# Design review of a nanobody against an FHA domain-containing protein

The target was an FHA domain-containing protein from Pseudomonadota.

Target sequence: MIKLKHIINGAVVSEIAMTEGDFSIGRNHGNSLQLSGGDVSGKHAVLEVVPNSFLPEQLEITIRDLESTNGTYVNNLLVKEKQIEHGDVIRICSYVYRVFDDQSNVGTQTAYFPQ

Starting nanobody, numbered sequentially along the chain: QVQLQESGGGLVQAGGSLRLSCAASGNISSFFTVGWYRQAPGKERELVASIPLGGGRVYADSVKGRFTISRDNAKNTVYLQMNSLKPEDTAVYYCAAEVDLSGGGYYNYDNMENYWGQGTQVTVSS

Backbone model:
């Protein structure tokens, strides 16, 4: 299971589970993930989710920038296209998503809440 | 370095309004996202609303249409206007701010530090 964890102020505030198919991101109403804000392009990026060629029950994700005005960033680097891995941080303008993949053999991460 | 001070909490009747303020000490021209969070007794802390330096605000579903977040960058202050308050809104409210440690003026997740206020109590009586 691959999830996008929305991060605000260092906290996970919501999650999106990835399923096979195209998952579009942008300001327009027709996107799978609609992001508000004039700095987000109407059709900004797409996550292409396909079965792994060796383990078809597992998914692979590629993010592709759709010629956005302000760019799509993965791990602080501007990208046109990149295969997404566990732990990657996707940023579109002010929106930050961390990629979590249950199949990565990384230990369970616990959300931190400041006391 | 950076200190956040919440104010405006208190006791209010159901249906009433309060405005919370989060004022920052120091130079906050490099603040990116500021958020309001709340924690009720026995519950986990949750996002109420967030406002980036520029762009789209985010609201929890439970407060959409009733709460409005805004920022006045000239006064280094973020506000949460809370209308149509319900007993379920009773909680300690915290503000948090994302500060750019690099000073470069562009977002780099690895260089952002988050600061939290001490919280202000909001109590809504039925």
């Amino acid at each position: 299971m691959i999830k996008l964890k929305h991060i605000i102020n260092g906290a996970v505030v919501s999650e999106i589970a990835m399923t096979e198919g195209d998952f579009s991101i942008g300001r327009n109403h027709g996107n799978s993930l609609q992001l508000s804000g004039g700095d987000v392009s109407g059709k900004h990026a797409v996550l292409e989710v396909v079965p792994n060629s060796f383990l078809p029950e597992q998914l692979e994700i590629t993010i592709r920038d759709l010629e956005s005005t302000n760019g799509t960033y993965v791990n602080n680097l501007l990208v046109k296209e990149k295969q997404i891995e566990h732990g990657d941080v996707i940023r579109i303008c002010s929106y930050v998503y961390r990629v979590f993949d249950d199949q990565s053999n990384v230990g369970t991460q616990t959300a931190y809440f400041p006391q | 370095q950076v200190q956040l001070q919440e104010s405006g909490g208190g006791l209010v009747q159901a249906g009433g309004s309060l405005r919370l303020s989060c004022a920052a000490s120091g130079n906050i021209s490099s603040f990116f996202t500021v958020g309001w969070y709340r924690q009720a007794p026995g519950k986990e802390r949750e996002l109420v609303a967030s406002i980036p330096l520029g762009g789209g605000r985010v609201y929890a579903d439970s407060v959409k249409g009733r709460f409005t977040i805004s920022r006045d960058n000239a006064k280094n202050t973020v506000y949460l206007q809370m209308n149509s308050l319900k007993p379920e809104d009773t909680a300690v409210y915290y503000c948090a701010a994302e500060v750019d440690l690099s000073g470069g003026g562009y977002y780099n997740y690895d260089n952002m530090e988050n600061y939290w206020g001490q919280g202000t109590q909001v109590t809504v009586s039925s």

All structures and binding outcomes described here came from computation, and none was measured in an experiment.

## The CDR2 glycines and the surroundings of target N9

The first step made G55->Y and G56->I in CDR2 of the starting design, which served as the initial reference. Binder G55 had grazed target G37 and D39, and binder G56 had lightly touched target S36, G37 and Y95. The variant was predicted to bind far worse and could not be placed reliably on the target. The loop may have lacked room for two bulky side chains, though neither mutation could be blamed alone.

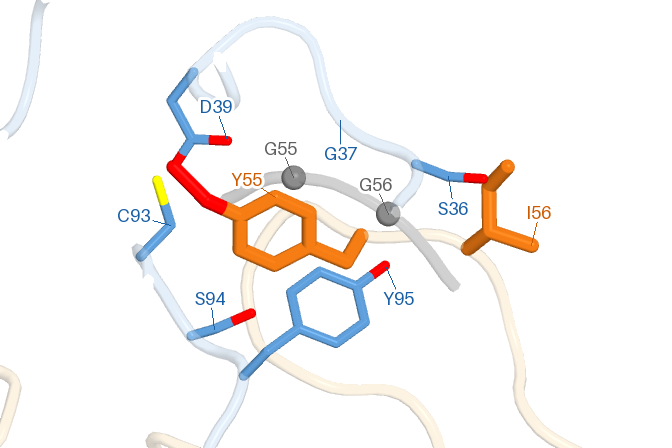
G55->Y and G56->I near target S36, G37, D39, C93, S94 and Y95, with old side chains in gray, new ones in orange and target residues in blue. In every panel, a dashed line is a polar contact in that particular model; the discussion ignores those that don't recur across predictions.

The second step paired T33->Y in CDR1 with Y107->R in CDR3. Binder T33 had made a backbone hydrogen bond to target N9, while binder Y107 had rested against target R91 and V96. The modelled interface deteriorated sharply, leaving no dependable binding geometry. Crowding near target N9 and charge repulsion from target R91 were both plausible causes.

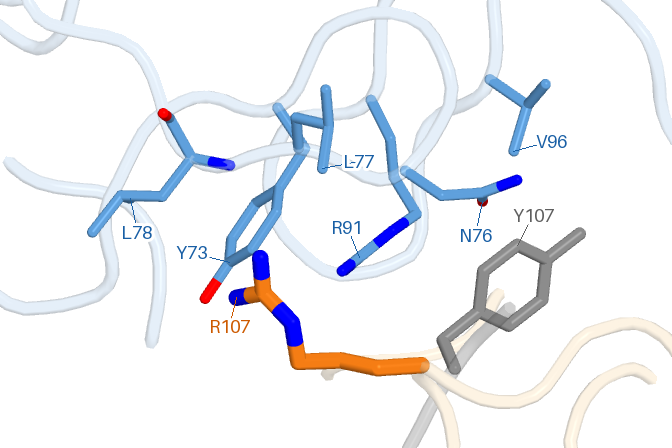
Y107->R, overlaid on the reference pose, with target Y73, N76, L77, L78, R91 and V96.

Next came G35->R in CDR1 with G56->S in CDR2. Binder G35 had just reached target N9, and binder G56 had skimmed target S36, G37 and Y95. This pair came out far behind in the prediction, and its position on the target was uncertain. Arginine may have been too large for the space by target N9, or even serine too much at binder position 56.

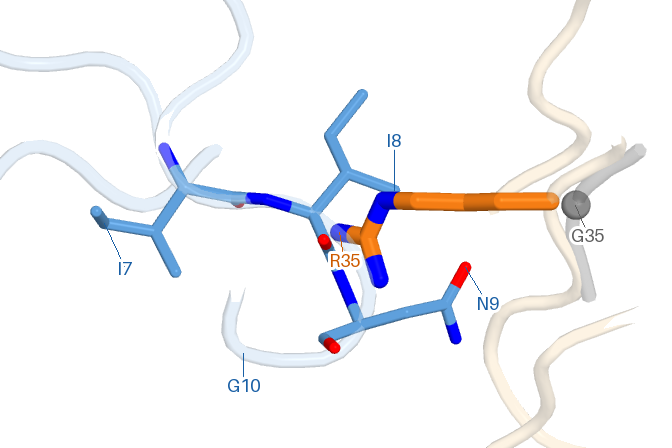
G35->R, overlaid on the reference pose, with target I7, I8, N9 and G10.

## CDR2 along target S36, S94 and Y95

Step four introduced P52->F in CDR2, where the proline had leaned on target S94. The mutant was predicted to bind better and became the reference. The phenylalanine kept the contact with target S94 and also reached target I8 and Y95. Its larger ring probably covered a nonpolar patch that proline could not span.

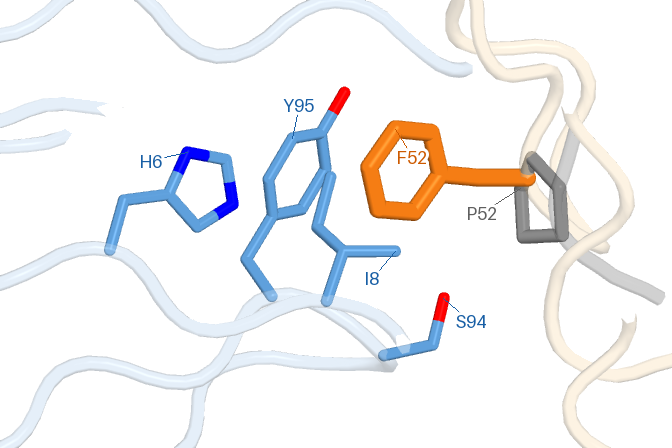
P52->F beside target H6, I8, S94 and Y95.

With binder F52 in place, the fifth step made G56->N alone, replacing the glycine that bordered target S36, G37 and Y95. The modelled interaction became much weaker, and no trustworthy pose emerged. Here the loss could be assigned to binder position 56. Together with the earlier isoleucine and serine variants, it suggested that the site needed either the small size of glycine or its unusual backbone freedom.

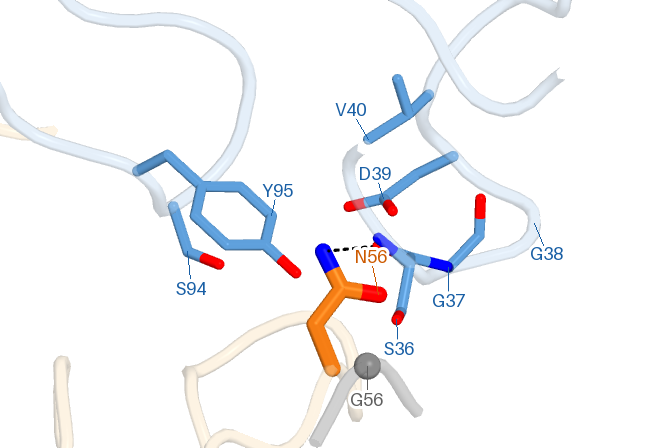
G56->N among target S36, G37, G38, D39, V40, S94 and Y95.

The sixth step combined F52->D with Y107->L. Binder F52 had covered target I8, S94 and Y95, and binder Y107 had lain against target R91 and V96. The combination was expected to hurt binding badly, and it yielded no reliable arrangement of the two chains. A carboxylate seemed a poor substitute for a ring on a largely nonpolar patch, but the leucine might also have contributed.

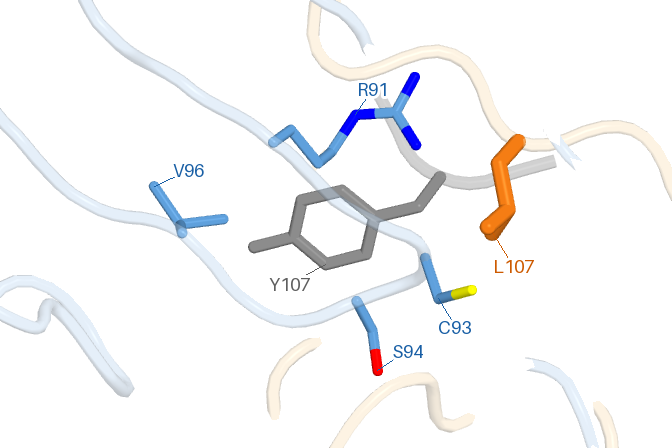
Y107->L, overlaid on the reference pose, with target R91, C93, S94 and V96.

Step seven made L53->R and R57->L, both in CDR2. Binder L53 had only brushed target S94, and binder R57 had formed a backbone hydrogen bond to target S36. The modelled interface improved, and both mutations were carried into the new reference. Binder R53 still made only a glancing contact, and binder L57 kept the same hydrogen bond. The contacts therefore did not explain the gain, and neither mutation could take the credit alone.

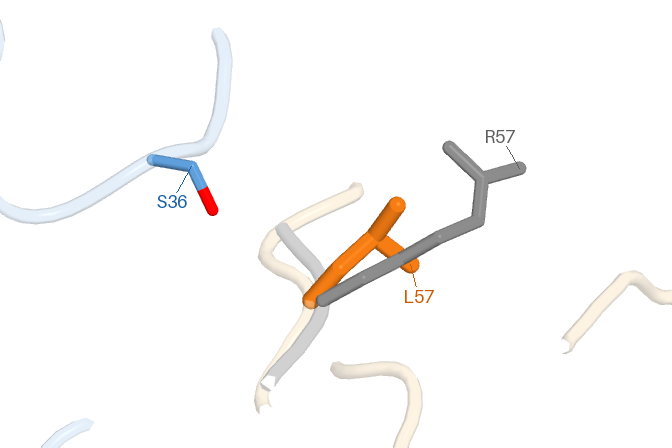
R57->L next to target S36.

The eighth step joined G54->P in CDR2 to Y107->R. Binder G54 had sat at the edge of target G37, G38 and D39, while binder Y107 had pressed on target R91. Predicted binding was far worse, and the nanobody shifted. The proline met target G37, V40 and Y95, and the arginine only grazed target Y73. Binder Y106 gained hydrogen bonds to target D39 and R91, but binder F32, F52 and L57 lost their respective contacts with target V96, S94 and S36. A stiffened loop, repulsion from target R91, or both could have driven the movement.

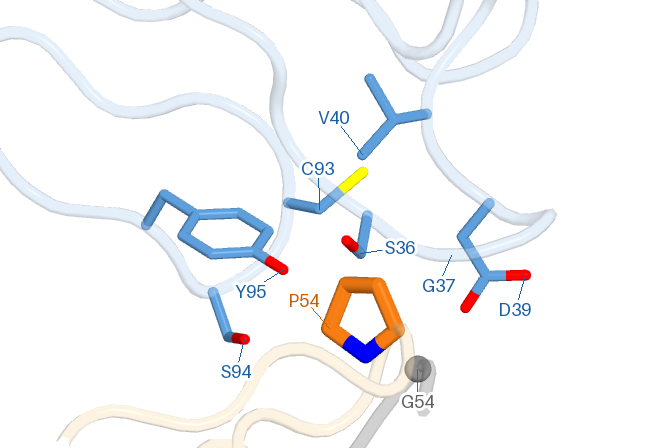
G54->P with target S36, G37, D39, V40, C93, S94 and Y95.

## The flanks of CDR2 near target I8

In step nine, V58->P in CDR2 accompanied Y107->H. Binder V58 had been in faint contact with target H6, I8 and Y95, and binder Y107 had rested on target R91. The prediction was about level, so the reference stayed. The proline lightly touched target I8, S36 and Y95, the histidine brushed target N76 and R91, and binder framework residue L47 gained contact with target I8. Tyrosine thus seemed dispensable at binder position 107, although opposing effects might have cancelled.

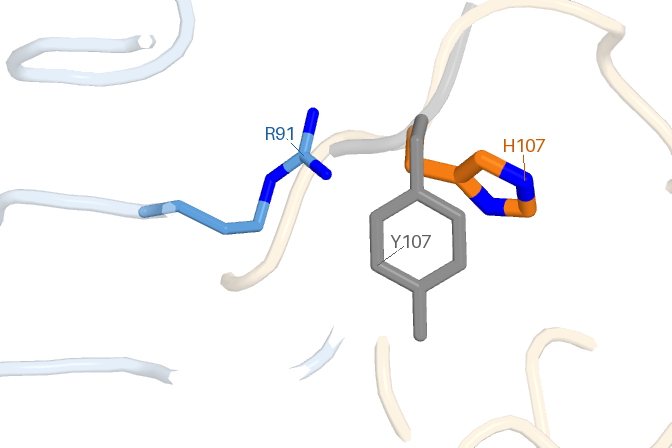
Y107->H beside target R91.

The tenth step made S50->D, at a CDR2 serine that had scarcely reached target I8. The modelled interaction got much weaker. The aspartate and binder V58 both settled against target I8, but hydrogen bonds disappeared from binder Y37 and A97 to target N9, and from binder F32 to target S94. Pushing a charge against a hydrophobic side chain was probably costly and may have disturbed the polar contacts nearby.

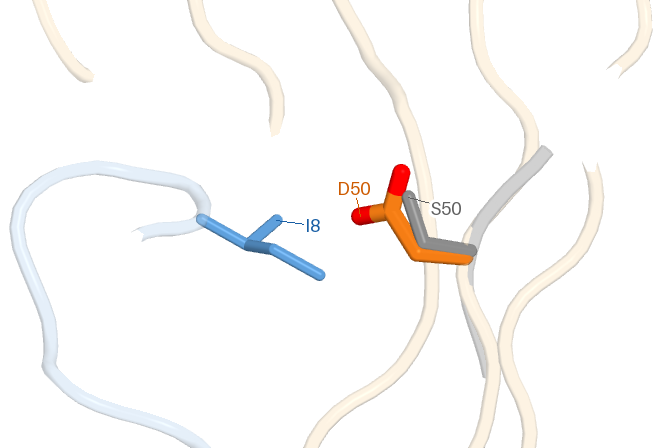
S50->D next to target I8.

## CDR3 and CDR2 around the target's polar residues

Step eleven was D110->E in CDR3, where the aspartate had no persistent target contact in the reference. Predicted binding was essentially unchanged, and the mutation was not kept. Glutamate found no lasting partner either, so moving the same charge slightly farther out apparently mattered little.

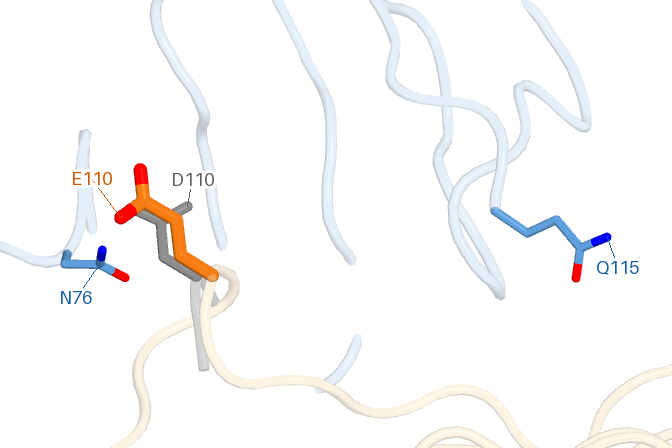
D110->E with target N76 and Q115.

The twelfth step, L57->I, altered the CDR2 residue whose backbone bonded to target S36. The variant came out about even in the prediction, and the reference retained leucine. Isoleucine preserved the hydrogen bond, as might be expected when a main-chain contact is carried by two similar residues.

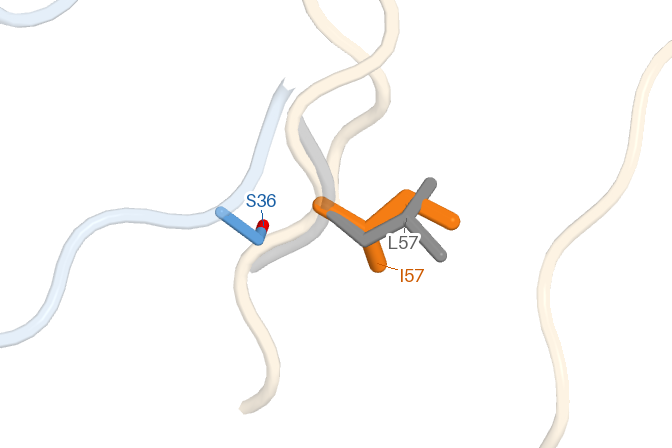
L57->I beside target S36.

Step thirteen brought together N108->A and N114->D in CDR3. Binder N108 had hydrogen-bonded to target N76, and binder N114 had both bonded to and nestled against target N9. The modelled interface deteriorated greatly, and the nanobody adopted a different pose. The alanine just touched target R98, while the aspartate had no consistent partner. Asparagine side chains can both donate and accept hydrogen bonds, whereas alanine's does neither and aspartate's normally only accepts, so either mutation could have removed an anchor.

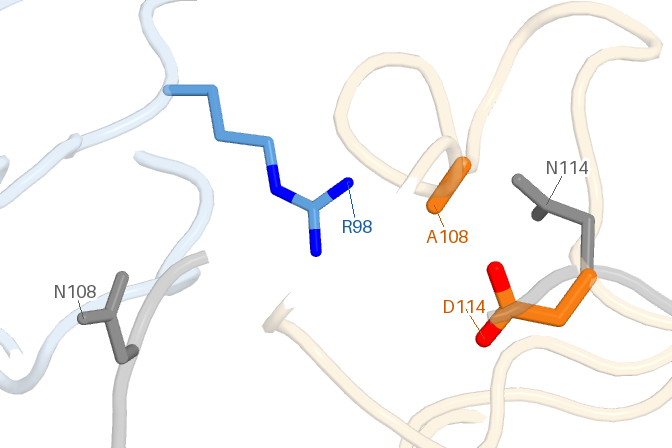
N108->A and N114->D, with the earlier binder overlaid on the variant's pose and target R98 drawn.

The fourteenth step made G54->K, at the CDR2 glycine that skirted target G37, G38 and D39. The mutant was predicted to bind far worse. Lysine lay against target D39, and binder V58 gained contacts with target H6 and I8, but binder F32 lost its backbone hydrogen bond to target S94 and its contact with target V96. Bringing opposite charges together was evidently not enough. As may have happened with proline, replacing this glycine probably changed how the neighbouring loops sat.

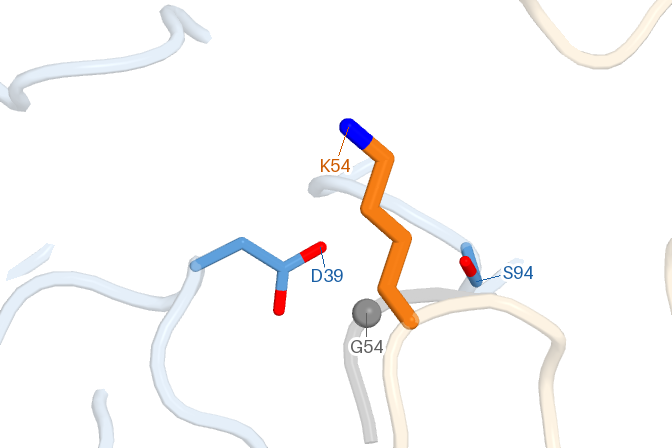
G54->K near target D39 and S94.

Step fifteen introduced Y107->M in CDR3, where the tyrosine had leaned on target R91. The modelled interaction got stronger, and this variant became the reference. Methionine stayed against target R91 and added a backbone hydrogen bond to it, while binder D110 gained a hydrogen bond to target N76. A slimmer, flexible, uncharged side chain may have let CDR3 settle closer. Arginine, leucine and histidine had appeared here only alongside other mutations, so their individual effects remained unknown.

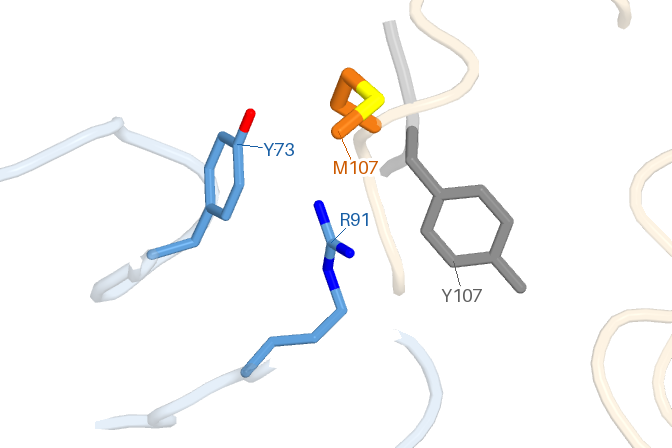
Y107->M with target Y73 and R91.

The sixteenth step made Y109->N in CDR3. Binder Y109 had formed a backbone hydrogen bond to target N76 and had rested on target V96. The mutation was expected to hurt binding severely and was not kept. No dependable pose remained, which suggested that the ring both covered a hydrophobic spot and positioned the backbone, roles that a small polar side chain could not fill.

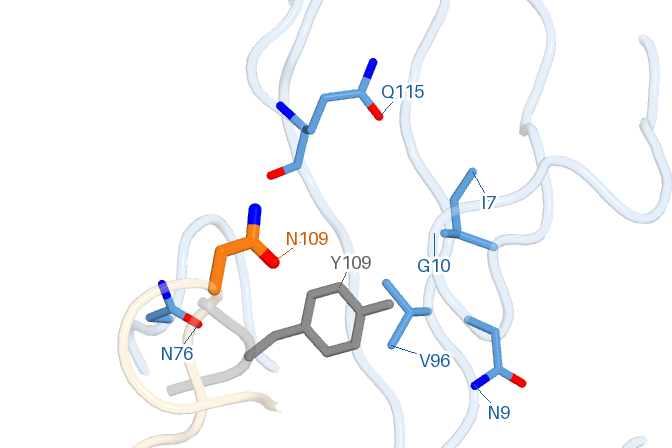
Y109->N, overlaid on the reference pose, with target I7, N9, G10, N76, V96 and Q115.

## The interface as a whole

The best design carried P52->F, L53->R, R57->L and Y107->M. It was predicted to bind far better than the starting nanobody, and its interface was modelled with confidence.

Final sequence: QVQLQESGGGLVQAGGSLRLSCAASGNISSFFTVGWYRQAPGKERELVASIFRGGGLVYADSVKGRFTISRDNAKNTVYLQMNSLKPEDTAVYYCAAEVDLSGGGYMNYDNMENYWGQGTQVTVSS

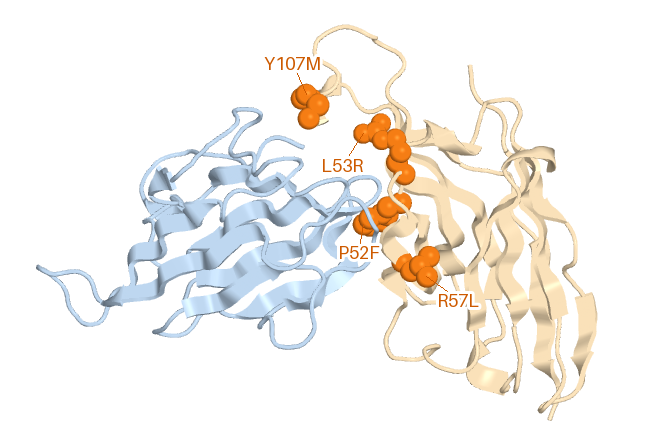
The whole final complex, with the target in pale blue, the binder in pale orange and side chains that differ from the start as orange spheres.

The predictions favored a binder that offered hydrogen bonds to two target asparagines. Target N9 was held by binder Y37, A97, E98 and N114, and target N76 by binder N108, Y109 and D110. Keeping asparagine at binder positions 108 and 114 looked the safer course, although they were only changed together.

They also favored an aromatic ring at binder position 52 over target I8, S94 and Y95, tyrosine at 109 against target V96, and flexible, uncharged methionine at 107 along target R91. Binder F32 added cover over target R91, S94 and V96. Binder position 57 met target S36 through its backbone and accepted leucine or isoleucine, with arginine present at 53.

The clearest things to avoid, according to the predictions, were replacing binder G54 or G56 beside the target's S36 to D39 loop, placing an acidic side chain against target I8, and exchanging binder Y109 for a small polar residue. Bulky residues at binder positions 33, 35 and 55, and arginine at 107, were also suspect, though only on the evidence of paired mutations.